The target, a SnoaL-like domain-containing protein from Actinomycetes: MNENNKAVRNKELVLHGFTRFAAGDIDVLRTLLAKDFVEHSPGNPSGREAFIAYIAESPVARARLDLKRVVADDEHVMMHYHMTTDDDPRGIAVVDIWRVVDGEIVEHWDVVQPVPEDSQIPHGMF

The starting binder, a 113-residue nanobody: QVQLQESGGGLVQAGGSLRLSCAASGNTDSILYVGWYRQAPGKEREFVAAISSDGIPDYADSVKGRFTISRDNAKNTVYLQMNSLKPEDTAVYYCASNLNGYWGQGTQVTVSS

This is the structural model for those sequences.
Amino acid sequence: MNENNKAVRNKELVLHGFTRFAAGDIDVLRTLLAKDFVEHSPGNPSGREAFIAYIAESPVARARLDLKRVVADDEHVMMHYHMTTDDDPRGIAVVDIWRVVDGEIVEHWDVVQPVPEDSQIPHGMF
Amino acid sequence: QVQLQESGGGLVQAGGSLRLSCAASGNTDSILYVGWYRQAPGKEREFVAAISSDGIPDYADSVKGRFTISRDNAKNTVYLQMNSLKPEDTAVYYCASNLNGYWGQGTQVTVSS
């Protein structure tokens, strides 16, 4: 019996966590992130507690997050979404990349791109 | 692009049951995740339950064992079966999909003692 249970569990961990996050429960990140969590995104701090404190004051904590795609394997989960706020209704496209080891998120990278005017994206941004 | 409509709310006695429905229309193939949330008067919105496109559920501790979330992909509908209801479950219940990208308008659940 072969199956991809680890990738599914990784995807589920991240999606369940970020569903609670999107409902305003920032503290869910404390149950998800390893204590020595490593952050690669420019300007974001490493370490679970420093990261949580930083994210709580960031636009993503209050934004509309419209998830477009999730891809996972035995080590990484990648979420592709459109992030918008009242002040930036065109928003940004984001890919978050989470590394998961033994049920904990240990590492993060992201890629962000502002959504341009429709004339520059004839097939849409997503 | 996706529209969500809740139904099934109402008035019920403590200990009773209700089944809420979240019917999706529009580009329903893009729905990856559906969650149920609730907000009581004067309180912050809280997570209740969610189900992934693979059918894997998650529950808040306060409802675990009493509520069951399920999905019927043929009808593009997610259900929340609420058993053993308590007055503390009184709230407006909302469904949302793909994190908080799409929301329904809510359905009132009132549990009387």

The site was a target helix, from Lys11 to Ala23, and a neighbouring strand, from Arg64 to Arg69. The nanobody's CDR3 paired backbone to backbone with the strand, while CDR2 and framework residues Tyr37 and Phe47 faced the helix, and CDR1 touched both. Numbering is sequential along each chain, not by an antibody scheme. All structures and binding effects here were computed, not measured.

The first mutant, p.Leu32Ile/p.Tyr33Phe, was predicted to bind far more weakly than the starting design. Binder Leu32 had rested on target Leu67 and Arg69, and binder Tyr33 had lain along the helix, hydrogen-bonding to His16. Phenylalanine lacks the hydroxyl and isoleucine branches nearer the backbone, but no reliable complex emerged to show which mattered.

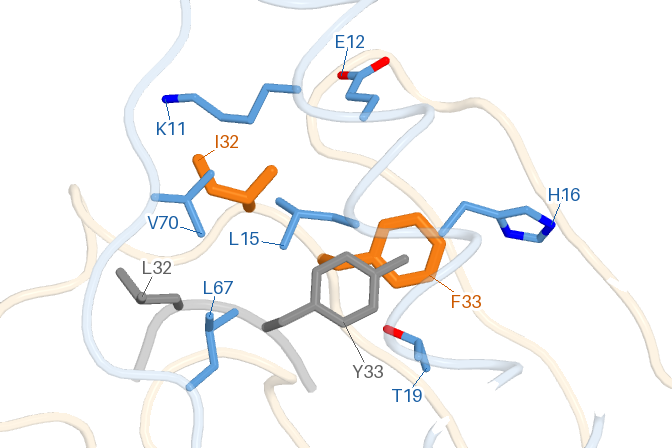
The p.Leu32Ile/p.Tyr33Phe substitutions near target Leu15, His16, Thr19 and Leu67, with old side chains gray, new ones orange and target residues blue. Here and below, any dashes link polar atoms that lie close in one sampled model; the text goes by what most predictions agree on, which may be fewer bonds.

With p.Tyr33Ile/p.Leu99Phe, expected affinity fell sharply. Binder Leu99 had sat between helix and strand, against target Phe18, Leu65 and Leu67. The pair shrank one side chain and enlarged another on this hydrophobic surface, and the resulting model was too uncertain to interpret.

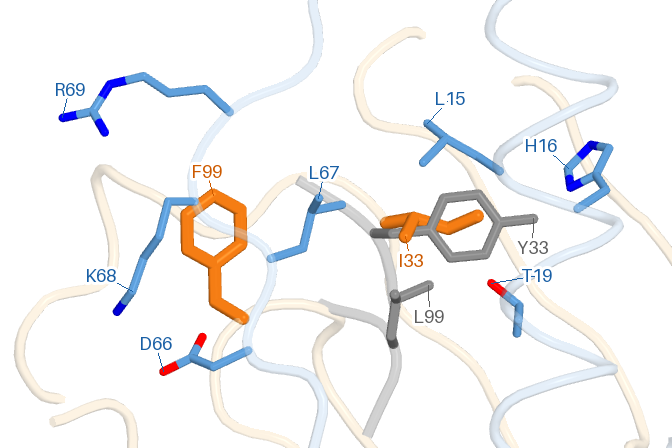
The p.Tyr33Ile/p.Leu99Phe substitutions laid onto the earlier pose, near target Leu15, His16, Thr19 and Leu67.

The p.Tyr59Thr/p.Tyr102Trp mutant was also predicted to bind much more weakly. Binder Tyr59 had reached target Arg20 through its backbone, which threonine could in principle still do. Binder Tyr102 had hydrogen-bonded to target Asp66, and tryptophan offers a different donor geometry. Without a dependable pose, the cause stayed open.

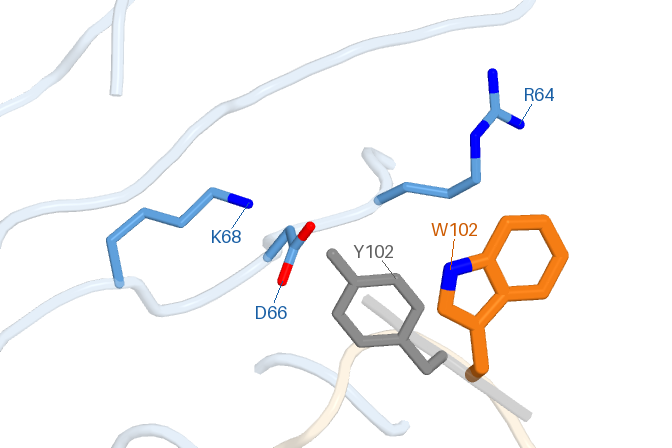
The p.Tyr102Trp substitution beside target Arg64, Asp66 and Lys68.

Combining p.Tyr59Gln/p.Asn98Phe was expected to reduce affinity greatly, and no convincing complex formed. Binder Asn98 had bonded to the backbone of target Leu67 with both its main chain and its side chain. A phenyl ring cannot replace that amide, which may have contributed.

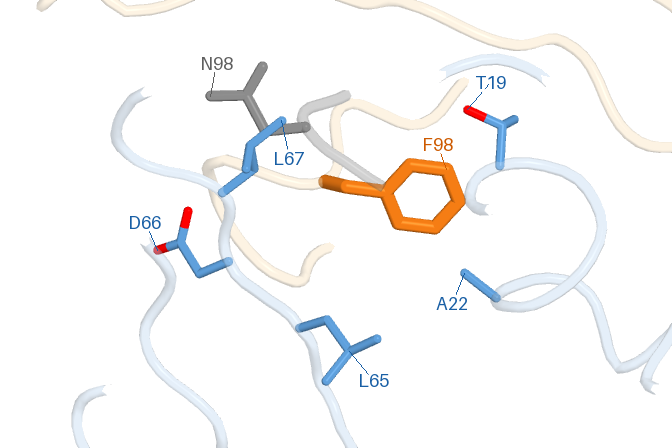
The p.Asn98Phe substitution laid onto the earlier pose, near target Leu65, Asp66 and Leu67.

For p.Asp54Asn/p.Leu99Phe, predicted affinity was essentially unchanged. Neutralizing binder Asp54 exchanged its salt bridge with target Lys11 for a hydrogen bond to Glu12. Binder Phe99 kept the leucine's partners and added target Leu15, Thr19, Ala22 and Met79. The ring could therefore fit, though any benefit may have been offset by the lost charge pair. The starting design remained the current lead.

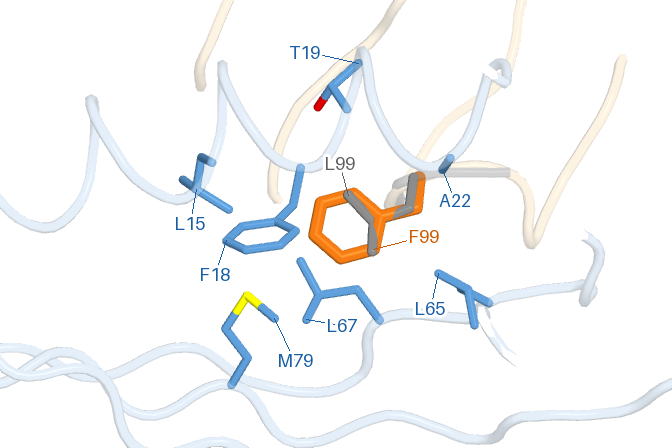
The p.Leu99Phe substitution among target Leu15, Phe18, Thr19, Ala22, Leu65, Leu67 and Met79.

The p.Tyr33Ile/p.Pro57Thr mutant was predicted to bind far more tightly and became the current lead. Binder Ile33 kept only target Leu15, giving up His16 and Thr19, while Thr57 made no persistent contact where proline had grazed His16. The gains lay elsewhere: binder Asp58 now hydrogen-bonded to target His16, and binder Leu99 reached Thr19. Removing the tyrosine may have made room, or replacing the proline may have relaxed CDR2. Since Ile33 had fared poorly alongside Phe99, its effect seemed to depend on context.

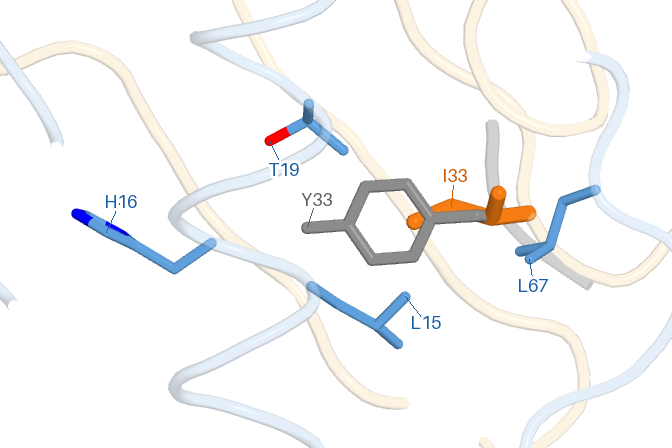
The p.Tyr33Ile substitution near target Leu15, His16, Thr19 and Leu67.

On this new background, p.Leu32Glu/p.Asn100Tyr was expected to reduce affinity severely. Binder Glu32 gained a salt bridge with target Lys11 but left Lys68 and Arg69. Binder Asn100 had hydrogen-bonded to the backbones of target Ala22, Ala63 and Leu65, tying helix to strand; tyrosine kept only the main-chain pairing with Leu65 and contact with Arg64. Binder Tyr37, Asp58 and Tyr102 also lost hydrogen bonds, and Asp54 approached the like-charged target Glu12. The new salt bridge apparently could not repay these losses.

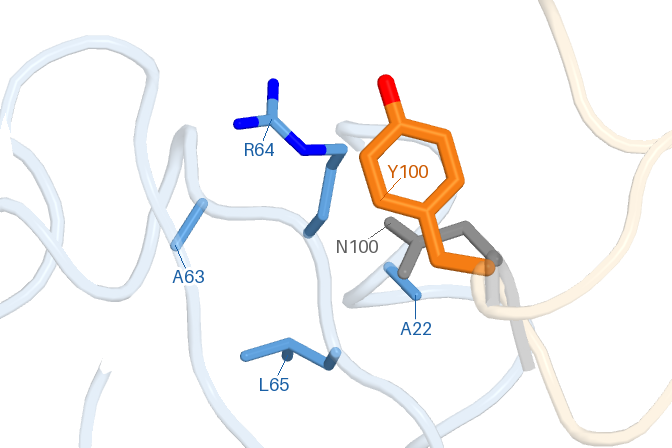
The p.Asn100Tyr substitution beside target Ala22, Ala63, Arg64 and Leu65.

Much weaker binding was predicted for p.Ile33Phe/p.Tyr59Asn. Binder Phe33 extended from target Leu15 to Thr19 and Leu67, and Asn59 kept the backbone bond to Arg20. However, binder Tyr102 came away from target Asp66. The local contacts did not explain the loss, though a ring at 33 may have disturbed the seating of CDR3.

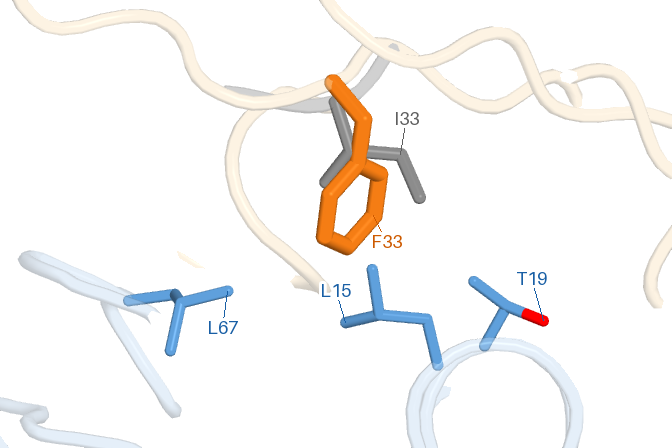
The p.Ile33Phe substitution with target Leu15, Thr19 and Leu67.

The p.Ile33Arg/p.Asp58Leu pair was expected to lower affinity steeply and gave no trustworthy pose. Leucine could not reproduce binder Asp58's hydrogen bond to target His16 or its salt bridge with Arg20, and arginine put a charge where Ile33 had met target Leu15. Either could have been costly.

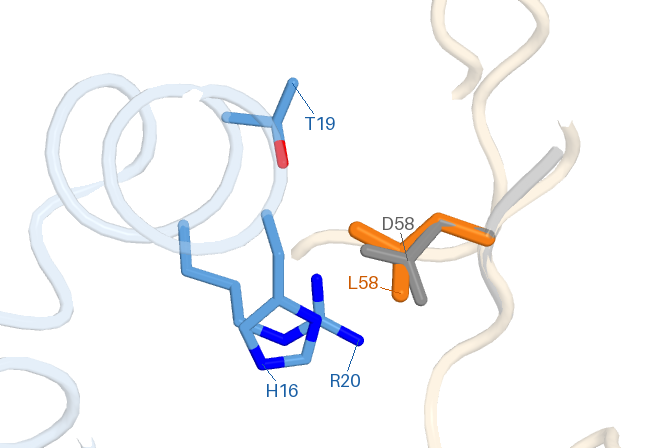
The p.Asp58Leu substitution laid onto the earlier pose, near target His16, Thr19 and Arg20.

Next, p.Asn98Arg/p.Leu99Trp was predicted to bind far more weakly, again with no settled placement. It removed the binder amide that had gripped target Leu67's backbone and put the largest side chain into the hollow by Phe18 and Leu65. Both positions may have been overfilled.

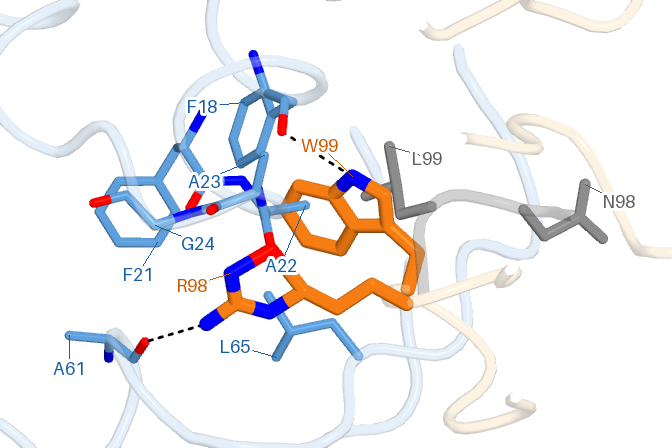
The p.Asn98Arg/p.Leu99Trp substitutions with target Phe18, Phe21, Ala22 and Leu65.

The p.Ser52Thr/p.Ile56Tyr mutant was expected to enhance affinity, and both substitutions joined the current lead. Binder Thr52, like the serine, only brushed target Leu15. Binder Tyr56 lay against target Glu12, where isoleucine had touched both Lys11 and Glu12, and binder Ile33 lost contact with Leu15. A broad ring with a polar tip may suit this charged stretch of helix, but the contacts did not account for the gain.

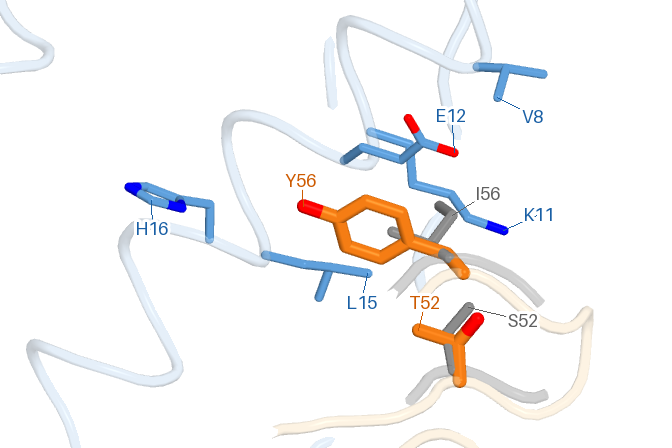
The p.Ser52Thr/p.Ile56Tyr substitutions near target Lys11, Glu12, Leu15 and His16.

Against that lead, p.Tyr56Ile/p.Leu99Phe was predicted to bind much more weakly. The restored binder Ile56 still touched target Glu12, and Phe99 again spread to Leu15, Ala22 and Met79. This time binder Tyr37 and Asn100 lost their hydrogen bonds to the backbones of target Thr19 and Ala22, and binder Leu32 left Lys68. The ring, tolerated earlier, may here have pushed its neighbours off the helix, although the reversion at 56 could share the cost.

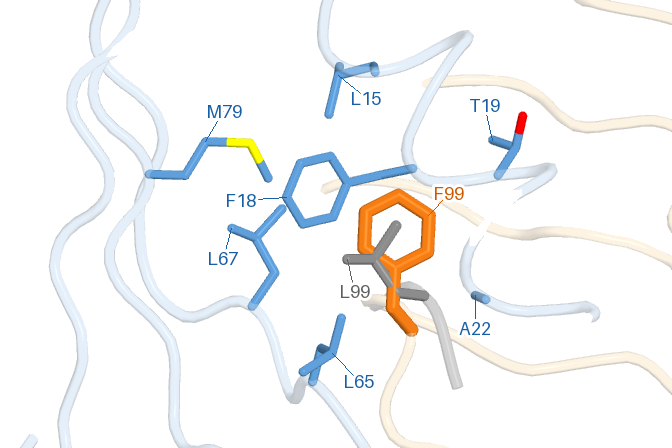
The p.Leu99Phe substitution surrounded by target Leu15, Phe18, Thr19, Ala22, Leu65, Leu67 and Met79.

The p.Leu32Val/p.Tyr56Gln mutant was expected to reduce affinity. The shorter binder Val32 held target Leu67 but no longer reached Lys68 or Arg69, while Gln56 still met Glu12. Thinner coverage of the strand was a plausible cause, as was losing the ring at 56.

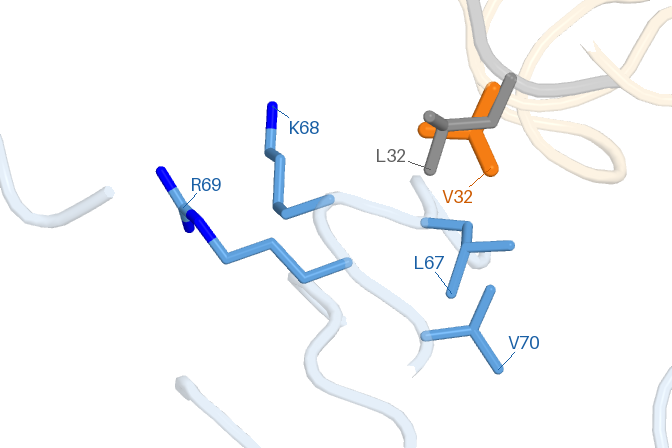
The p.Leu32Val substitution beside target Leu67, Lys68, Arg69 and Val70.

Predicted affinity dropped heavily with p.Leu32Tyr/p.Gly101Asp, and the complex could not be modelled reliably. Binder Gly101 had bonded through its backbone to target Arg64 and Leu65. A side chain there could hinder that close approach, and tyrosine may have been too bulky for Leu32's place on the strand.

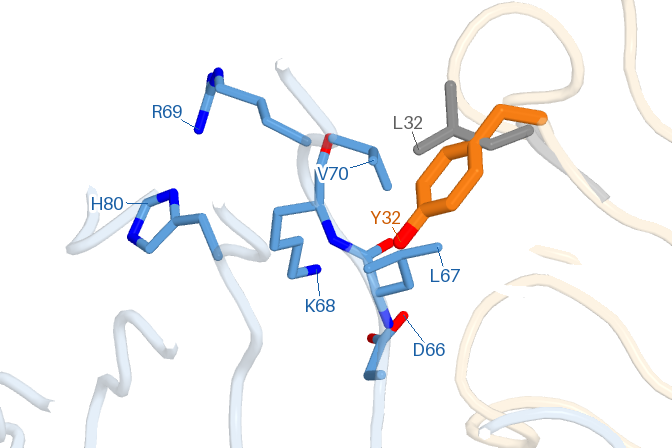
The p.Leu32Tyr substitution laid onto the earlier pose, along target Asp66 to Val70.

For p.Leu32Asn/p.Asn100Gln, the prediction was far weaker binding, with no credible pose. Asparagine made binder position 32 polar against target Leu67. Glutamine kept the amide at 100 but moved it one carbon outward, perhaps out of register with the target backbone at Ala22, Ala63 and Leu65.

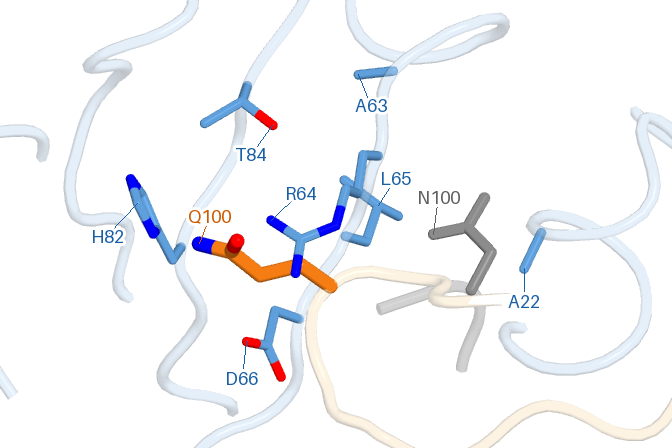
The p.Asn100Gln substitution laid onto the earlier pose, near target Ala22, Ala63, Arg64 and Leu65.

The p.Asp54Ser/p.Leu99Ile mutant was expected to reduce affinity substantially. Binder Ser54 traded the salt bridge with target Lys11 for a hydrogen bond to Glu12, as asparagine had in a mutant with little net change. Binder Ile99 kept all of leucine's partners, yet Tyr37 lost its bond to target Thr19 and Asn100 let go of Ala22. This suggested that branching near the backbone at 99 unsettled nearby bonds, although the pair was not separated.

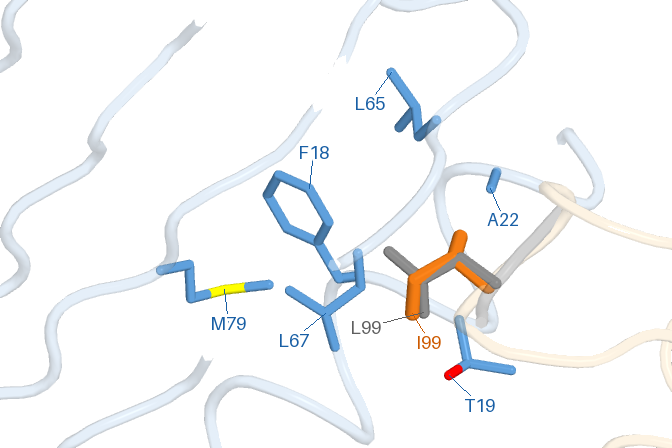
The p.Leu99Ile substitution among target Phe18, Thr19, Ala22, Leu65, Leu67 and Met79.

With p.Asn100Trp/p.Gly101Asn, the nanobody was predicted to bind far more weakly and found no well-defined position. Both binder residues had paired with target Leu65's backbone. Tryptophan could not mimic the Asn100 amide, and enlarging both residues probably crowded the strand edge.

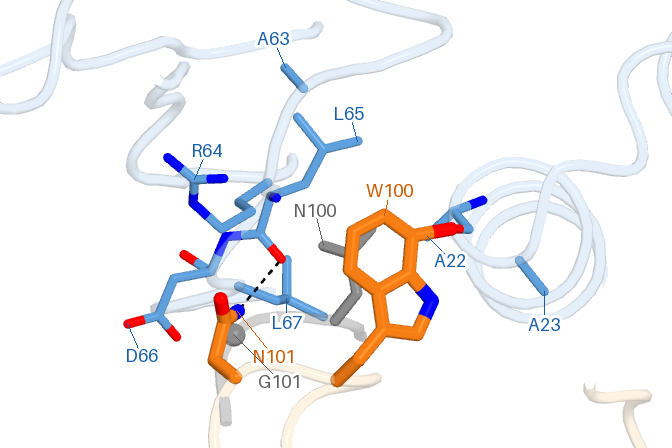
The p.Asn100Trp/p.Gly101Asn substitutions near target Ala22, Ala63, Arg64 and Leu65.

A large loss of affinity was expected from p.Asp54Ile/p.Gly101Arg. The nanobody shifted: binder Ile54 lay on target Leu67 and Lys68 instead of pairing with Lys11, and Arg101 met Ala61 rather than bonding to Arg64 and Leu65. Binder Tyr37 and Tyr59 also lost their hydrogen bonds to the helix. Removing an anchor at each end of the interface probably let it slip.

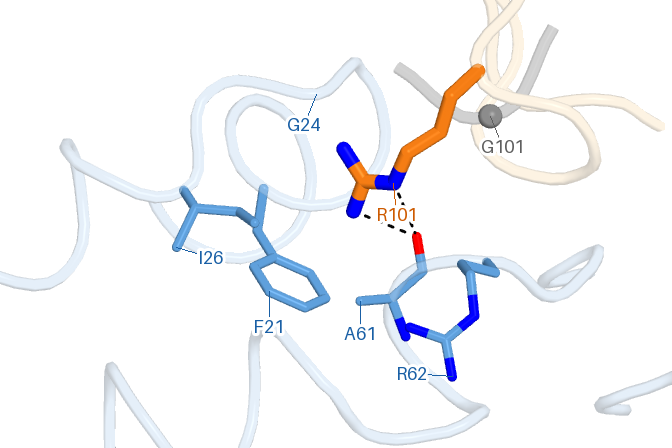
The p.Gly101Arg substitution with the old binder laid onto the new pose, near target Phe21, Gly24, Ala61 and Arg62.

The best design overall was therefore p.Tyr33Ile/p.Ser52Thr/p.Ile56Tyr/p.Pro57Thr, which had a confidently modelled interface and was predicted to bind far more tightly than the start.

Its sequence was: QVQLQESGGGLVQAGGSLRLSCAASGNTDSILIVGWYRQAPGKEREFVAAITSDGYTDYADSVKGRFTISRDNAKNTVYLQMNSLKPEDTAVYYCASNLNGYWGQGTQVTVSS

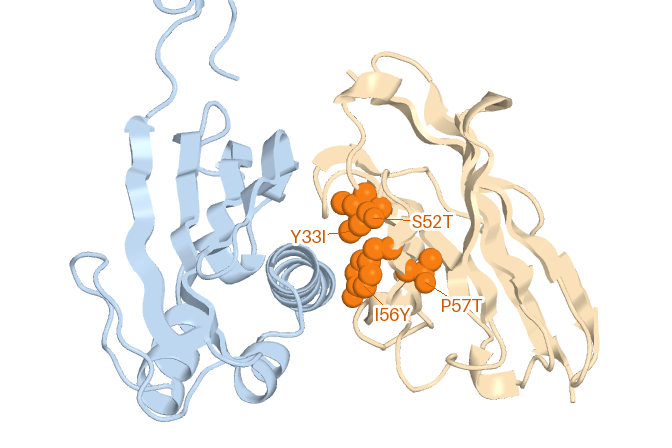
The final complex, with the target pale blue, the binder pale orange and side chains differing from the start as orange spheres.

For this target, the predictions favored a CDR3 fitted closely to the strand edge. That meant short amides at binder 98 and 100 to bond with the target backbone, glycine at 101, and tyrosine at 102 against target Asp66. Leucine suited binder 99, in the hollow of target Phe18, Leu65 and Leu67, and binder 32, across Leu67 to Arg69. Along the helix, they favored binder Asp58 facing target His16 and Arg20, Asp54 facing Lys11, and Tyr56 on Glu12, with binder Tyr37, Phe47 and the Tyr59 backbone holding Thr19 and Arg20. Ile33 with Thr57, and Thr52 with Tyr56, were favored as pairs.

The changes to avoid appeared to be extra bulk at binder 98, 100 or 101, charge at 32 or 33, and a hydrophobic residue in place of either aspartate; phenylalanine at 99 was at best part of a neutral pair. Because substitutions always came in twos, these preferences remained inferences. Broadly, preserving the hydrogen bonds to the target backbone seemed to count for more than touching additional residues.